A tryptophan on a β-strand, flanked by hydrophobic side chains and lying near an arginine-bearing sheet edge, marked the binding site on the target, calmodulin-lysine N-methyltransferase from Dinophyceae.

The target sequence, possibly a single domain of the protein, was: MSRLFSEQRASLSKGAFAPGKAVIEMGCGQGLVSMVVFELFPELQRVVATDGCDEVLKSAACNLKANLGSESDSLVLAQLCWGDAEHIAGALALNGDSKYDVVLGADVTYLEEHDELVDTILALSHRATEVWITHEPRSRSIVGLEERLRREFRRVTTLTVQLTASEAGREEGCLIVGWHCIGKVNA

The starting design, a 68-residue minibinder, was: MRVSRRVVLVITLSEDDEDLVIEPEEIREMLLRFGVIDPDGTAVSYDAFRRRDDDGRPLLIVVVELVD

This is the structural model for those sequences.
Amino acid sequence: MSRLFSEQRASLSKGAFAPGKAVIEMGCGQGLVSMVVFELFPELQRVVATDGCDEVLKSAACNLKANLGSESDSLVLAQLCWGDAEHIAGALALNGDSKYDVVLGADVTYLEEHDELVDTILALSHRATEVWITHEPRSRSIVGLEERLRREFRRVTTLTVQLTASEAGREEGCLIVGWHCIGKVNA
Amino acid sequence: MRVSRRVVLVITLSEDDEDLVIEPEEIREMLLRFGVIDPDGTAVSYDAFRRRDDDGRPLLIVVVELVD
């Protein structure tokens, strides 16, 4: 449905993807989003792709090698179970014990751990961190997730696309694509 | 033949940011990053409204009409 970043053009403003900045992805799956970010913004200090499942990370490692030719010190894979204090500390250590400038979550809202997801985002974030979360429509409610994001960030943008001719066929006619959050309230 | 799409951004703001103005260029950048439009995609209109949600938090609602 939607992709977190377009692969066709790299003319976008860097903003929080500026030189020397650090990016972490939560629930990276095959690692595609992190690879695209790494290629679009080669001056980033660090891109960390994480997943809670070791088997998924092994698959992502294979994909990185196949698509980039070799592993880079600037694109790192790590295990991160949401809410796990040891994994969170490990993720921060990969960035010199500093919080991340960008936190990404592509298609991560179908899982049950919404409070753990937000807790982990907050633990990885500083006051200026930008959070990008994409949503794929499933049966799971996201109301609790939305309310937590709106409490924890000074600006929360919900992006919705209005469906034409009922292509997705549901009764709503509108489809949430994701959220962009800025300004962690409790730095 | 063109197909028009409508995209809605609902921006929940803190009271300190109630008067936020978001420029069309920033909106376009967000649409590109979410993959809603391609780099040659064109917005034909932007309409902005200020509201408050049920909890009294300021909202900036932007309705974007697109040509694919």
């Amino acid at each position: 449905m939607s992709r977190l970043f377009s692969e066709q053009r790299a003319s976008l403003s860097k903003g929080a993807f500026a030189p020397g900045k650090a990016v972490i992805e939560m629930g990276c799956g095959q690692g595609l989003v992190s690879m695209v970010v790494f290629e679009l913004f080669p001056e980033l200090q660090r891109v960390v792709a994480t997943d809670g499942c070791d088997e998924v990370l092994k698959s992502a490692a294979c994909n990185l090698k196949a698509n980039l030719g070799s592993e880079s010190d600037s694109l790192v894979l790590a295990q991160l179970c949401w809410g796990d204090a040891e994994h969170i500390a490990g993720a921060l250590a990969l960035n010199g014990d500093s919080k991340y400038d960008v936190v990404l979550g592509a298609d991560v809202t179908y899982l049950e751990e919404h409070d753990e997801l937000v807790d982990t985002i907050l633990a990885l974030s500083h006051r200026a961190t930008e959070v990008w979360i994409t949503h794929e429509p499933r049966s799971r409610s996201i109301v609790g997730l939305e309310e937590r994001l709106r409490r924890e960030f000074r600006r929360v943008t919900t992006l919705t696309v209005q469906l034409t001719a009922s292509e997705a066929g549901r009764e709503e006619g509108c489809l949430i694509v994701g959220w962009h959050c800025i300004g962690k309230v409790n730095a | 033949m063109r197909v028009s799409r409508r995209v809605v951004l609902v921006i929940t703001l803190s009271e300190d940011d109630e008067d936020l103005v978001i420029e069309p260029e920033e909106i376009r950048e967000m649409l590109l990053r979410f993959g809603v439009i391609d780099p040659d995609g064109t917005a034909v209109s932007y309409d902005a409204f200020r509201r408050r949600d049920d909890d009294g938090r300021p909202l900036l609602i932007v309705v974007v009409e697109l040509v694919d």

All structures were predicted, and every effect on binding was judged from a model's assessment of the interface, not measured.

The binder's first strand paired with the target's edge strand from R154 to Q162, while its first helix covered the surface around target W132 and L159. Each variant was built on the current lead, initially the starting design, and compared with it.

Mutation of R to N at position 33, in the first helix, was predicted to improve binding. The arginine had reached target F5, L12, S13 and W132, whereas asparagine touched only W132. Binder M30 also lost target H180, and binder R57 lost its salt bridge to target E147. These losses did not explain the gain, but N33 was carried forward.

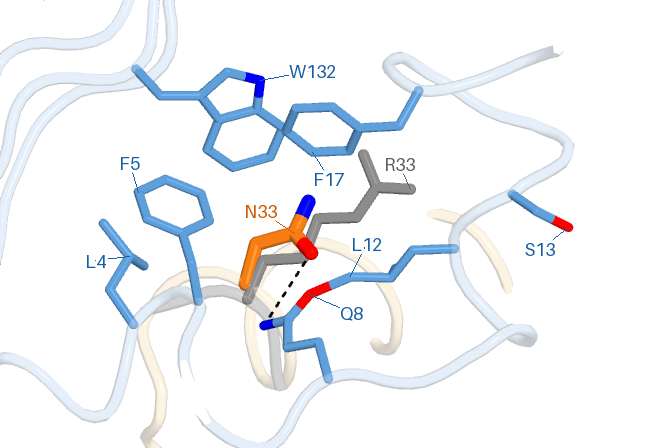
R to N at position 33, with the old side chain in gray, the new one in orange, and target residues including F5, L12 and W132 in blue. Here and below, any dashes link polar atoms that lie close in one sampled model; some don't hold up in repeat predictions, and the text doesn't count them.

A further change of N to T at position 33 was disfavored by the calculation. Threonine kept target W132 and added L12, so lost contact was not the evident cause. Its β-branched side chain may have suited the helix poorly.

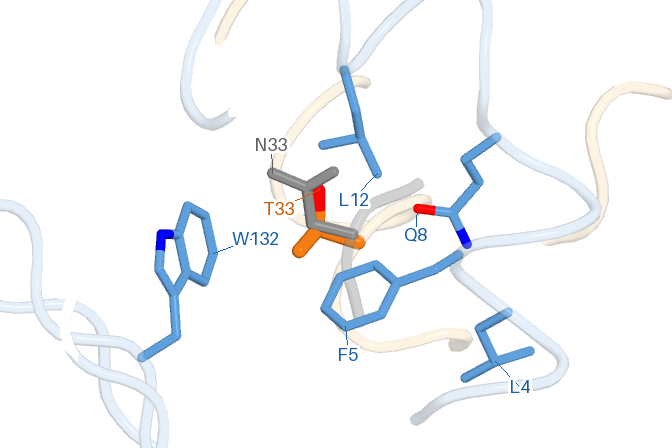
N to T at position 33, near target F5, L12 and W132.

With V to A at position 7 and L to Q at position 13, both in the first strand, predicted affinity decreased sharply. V7 had rested against target L159, but alanine only grazed V161 to L163, and glutamine met target T157 where leucine had met R155. The binder shifted and its salt bridges to target R154 broke. Either loss of hydrophobic bulk could have unseated the strand.

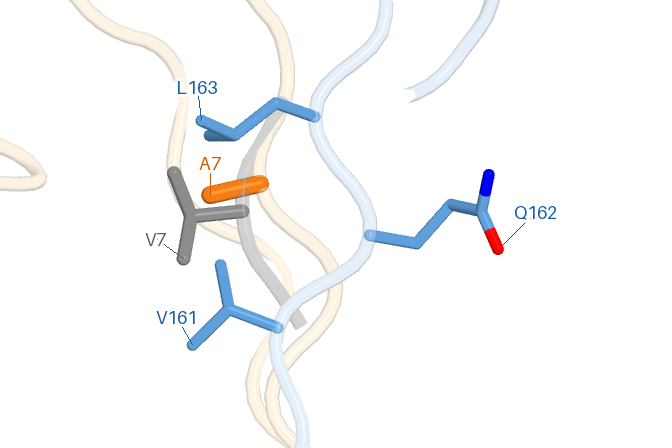
V to A at position 7 beside target V161, Q162 and L163, with the old binder laid onto the new pose.

The single mutation V to E at position 7 was strongly disfavored by the calculation. The binder could no longer be placed reliably. A carboxylate would probably be costly to bury against target L159, where valine had made a nonpolar contact.

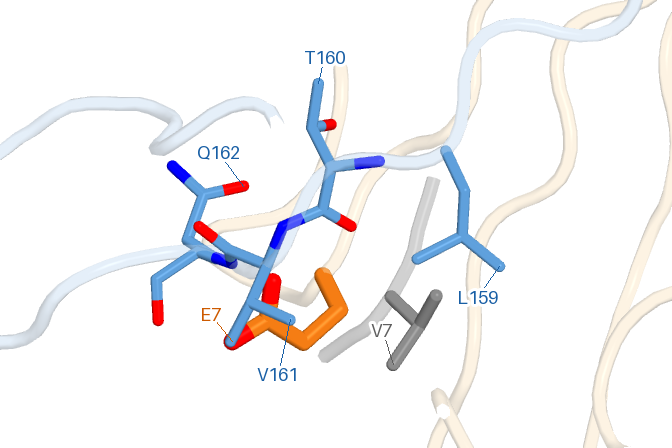
V to E at position 7, laid onto the earlier design's pose beside target L159 to Q162.

Changing R to L at position 57, in the third strand, was predicted to impair binding. The arginine had lain against target R150 despite their like charges. Leucine removed that repulsion but made no stable contact, suggesting that the reach of the longer side chain outweighed the cost of its charge.

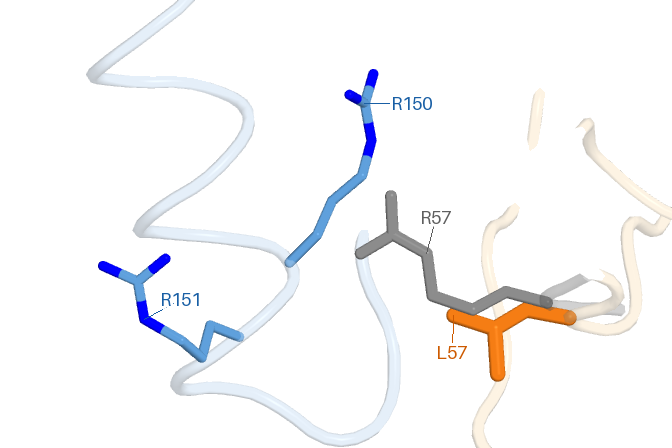
R to L at position 57, with target R150 and R151.

The variant carrying R to Y at position 6 was inferior by the score. This first-strand position kept its backbone hydrogen bond to target Q162, but tyrosine lost arginine's side-chain contact with that residue. A rigid ring may have been less able to lie along the glutamine.

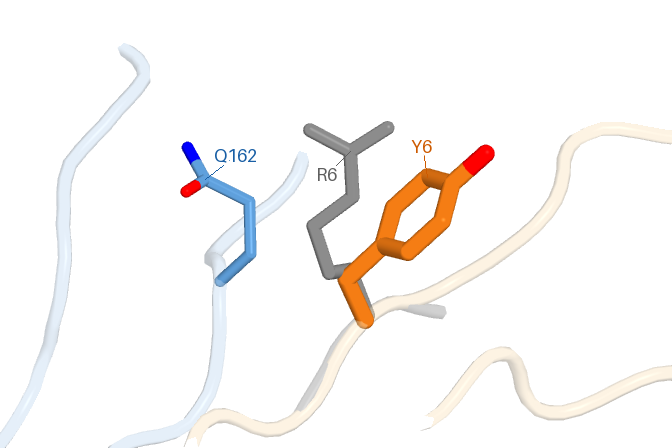
R to Y at position 6, opposite target Q162.

Together, I to E at position 11 and R to E at position 57 were predicted to diminish binding greatly. I11 had contacted target R155 and T157, and R57 had contacted R150. Although glutamates might seem suited to these arginines, no dependable binding mode emerged. Loss of the nonpolar contact at position 11 was a plausible cause, but the two effects were not separated.

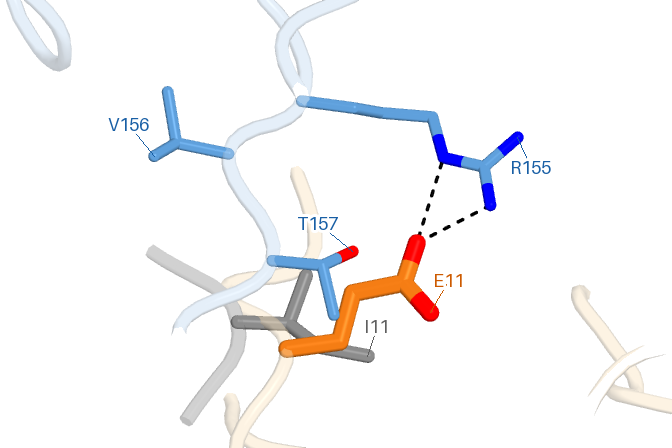
I to E at position 11, with target R155, V156 and T157.

Predicted affinity increased with R to M at position 5 and V to T at position 10, both in the first strand. Methionine settled against target V161, whereas arginine had lacked a consistent partner, and threonine preserved the backbone pairing with target T158. Binder N33 also gained a backbone hydrogen bond to target F5. The new hydrophobic contact may have helped, as may a polar strand-forming residue opposite T158. Both mutations entered the current lead.

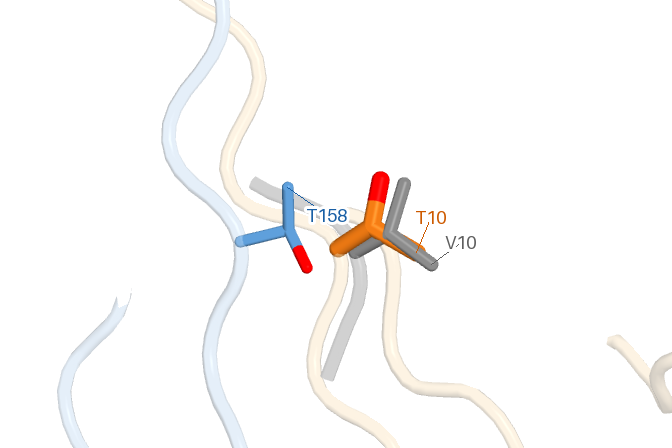
V to T at position 10, opposite target T158.

Mutation of M to L at position 30, in the first helix, left predicted affinity about the same. Leucine retained target W132 and T157 and added H180, while binder E29 lost its contact with target L12. The site appeared to accept either nonpolar side chain, and the current lead was unchanged.

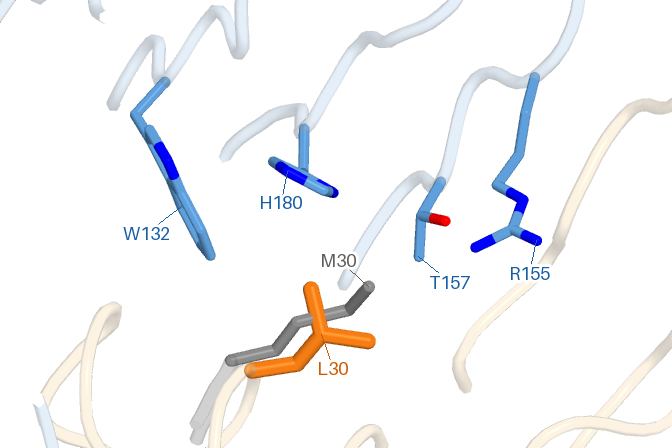
M to L at position 30, among target W132, T157 and H180.

Pairing L to F at position 20 with F to Y at position 34 was neither favored nor disfavored by the calculation. In the loop, phenylalanine lay against target R155 as leucine had, and binder D17 replaced E26 as that arginine's salt-bridge partner. In the helix, tyrosine stayed in the pocket lined by target W132, L159 and V177 and hydrogen-bonded to the backbone of I133 and W179. Those bonds may only have repaid the cost of burying a hydroxyl. The pair was not adopted.

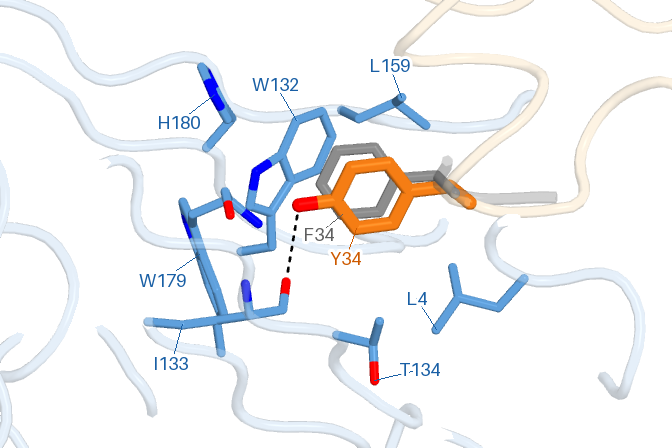
F to Y at position 34, with target W132, I133, L159 and W179.

A variant with S to P at position 14 and N to R at position 33 was level with the current lead by the score. Proline, which has no amide hydrogen, lost the loop serine's hydrogen bonds to target R154 but still touched it. Arginine kept target W132 and exchanged F5 for F17 and the S13 backbone. Gains and losses may have cancelled, and neither mutation was kept.

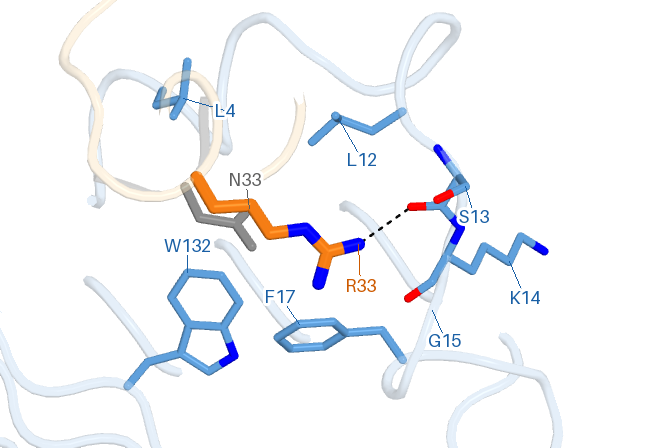
N to R at position 33, near target S13, F17 and W132.

The combination of D to N at position 17 and E to D at position 26 was predicted to impair binding severely. Loop residue D17 had formed a salt bridge with target R154, and helix residue E26 another with R155. Neutralizing one acid while shortening the other probably weakened the hold on this basic patch, although the modelled complex was too uncertain to show new contacts.

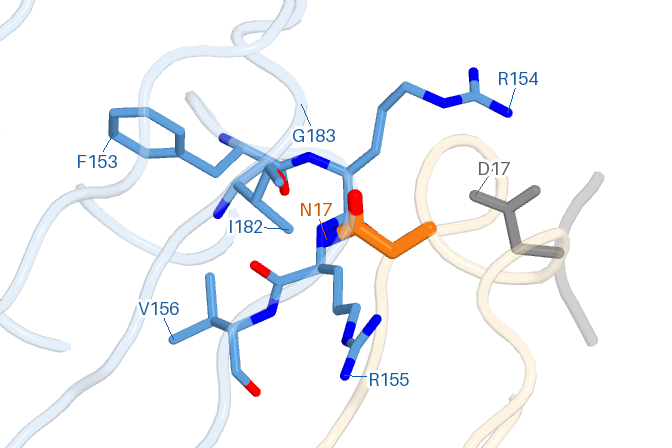
D to N at position 17, laid onto the earlier design's pose near target R154 and R155.

Introducing R to W at position 6 with F to Y at position 34 gave a variant far inferior by the score. R6 had contacted target Q162 and F34 had filled the pocket beside W132, but their replacements could not be located with confidence. Because Y34 had been tolerated in another pairing and a ring at position 6 had been disfavored, tryptophan was the likelier cause, though it was not tested alone.

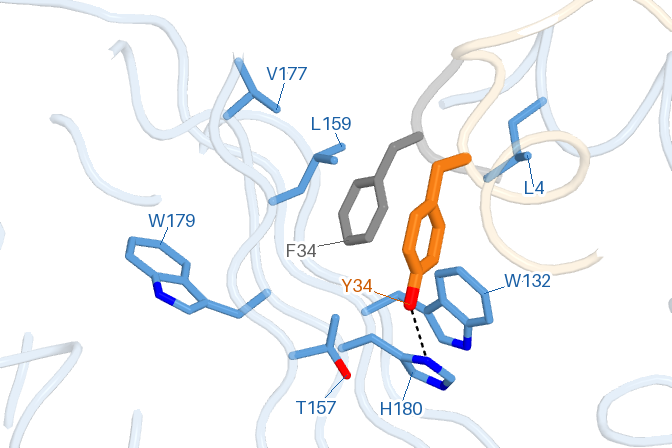
F to Y at position 34, among target W132, L159, V177 and H180.

Combining L to F at position 20 with M to L at position 30 was predicted to boost binding. F20 kept the contact with target R155, possibly adding a cation–π interaction, and L30 reached target H180 as well as W132 and T157. Binder D17 moved from target R154 to R155, which lost its bridge to E26. Since L30 alone had been neutral, the gain seemed to require F20, alone or in concert with it. Both were carried forward.

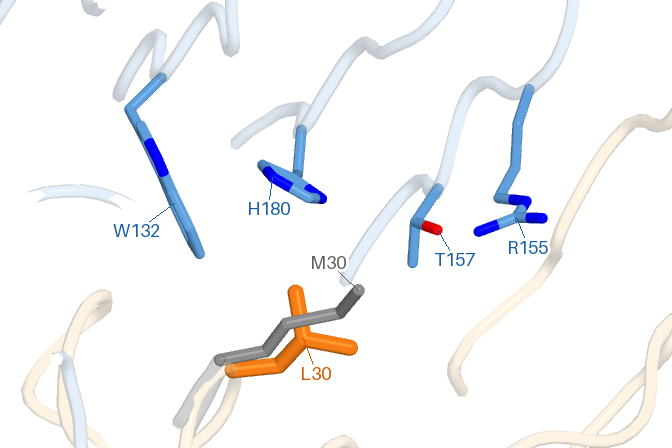
M to L at position 30, with target W132, R155, T157 and H180.

Predicted affinity decreased with L to F at position 13 and E to D at position 29. Phenylalanine only brushed target R154 and R155, where leucine had sat against R155, and the shorter acid in the helix traded contact with target S13 for a hydrogen bond to S11. Binder E26 replaced D17 at target R155, and L30 lost target T157. A poorer fit at either position could have been responsible.

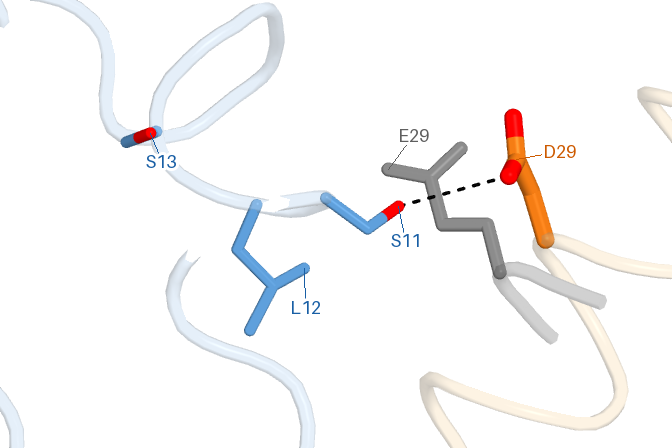
E to D at position 29, beside target S11, L12 and S13.

Mutations of V to T at position 8 and S to A at position 14 were predicted to have little effect on binding. The new residues maintained the backbone hydrogen bonds to target T160 and R154, respectively, suggesting that these positions acted mainly through the main chain. The current lead was retained.

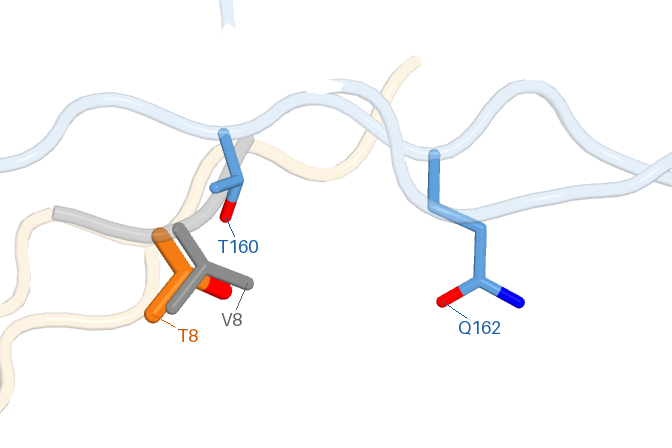
V to T at position 8, with target T160 and Q162.

When V to T at position 8 was paired with D to E at position 17, predicted affinity was essentially unchanged. Threonine still paired with target T160, and glutamate bridged both R154 and R155, where aspartate had reached only R155. An extra salt bridge from a flexible loop may have been worth little, and the variant was set aside.

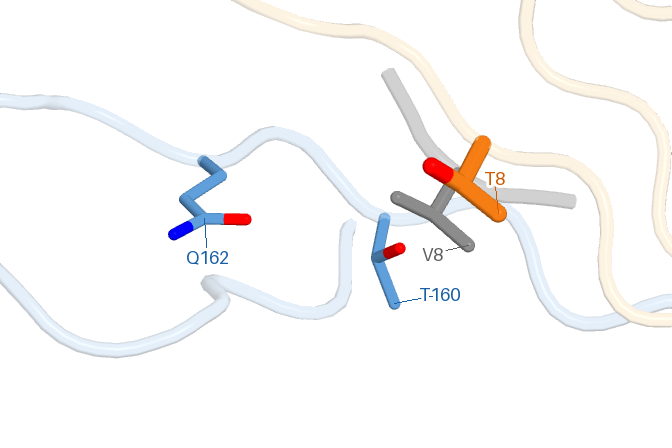
V to T at position 8, alongside target T160 and Q162.

The best design overall combined R to M at position 5, V to T at position 10, L to F at position 20, M to L at position 30 and R to N at position 33. It was far superior to the starting design by the score, and its interface was predicted with confidence.

Its sequence was: MRVSMRVVLTITLSEDDEDFVIEPEEIRELLLNFGVIDPDGTAVSYDAFRRRDDDGRPLLIVVVELVD

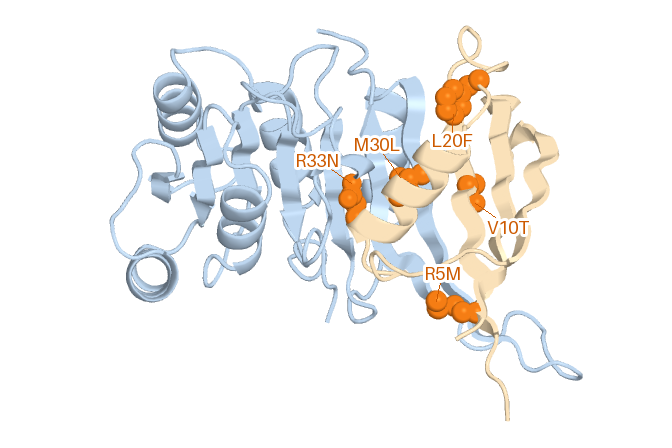
The final complex, with the target in pale blue, the binder in pale orange and the side chains that differ from the start as orange spheres.

Overall, the predictions favored a binder strand paired along target R154 to Q162, with aliphatic side chains at binder positions 7, 9, 11 and 13 covering target L159, T157 and R155, and methionine at position 5 reaching V161. Positions 8, 10 and 14 bonded through the backbone and tolerated small changes. In the helix, the preferred arrangement surrounded target W132 with an aromatic ring at position 34, a nonpolar residue at 30 and asparagine at 33, although arginine there was tolerated alongside P14. Target R154 and R155 were best matched by nearby binder acids (D16, D17 and E26) and by F20 in combination with L30. The calculations argued against a charge at position 7, a ring at position 6 and loss of arginine at position 57. On the evidence of paired mutations only, they also disfavored polar residues at positions 11 and 13, a ring at 13, and weakening the acids at 17 and 26 together.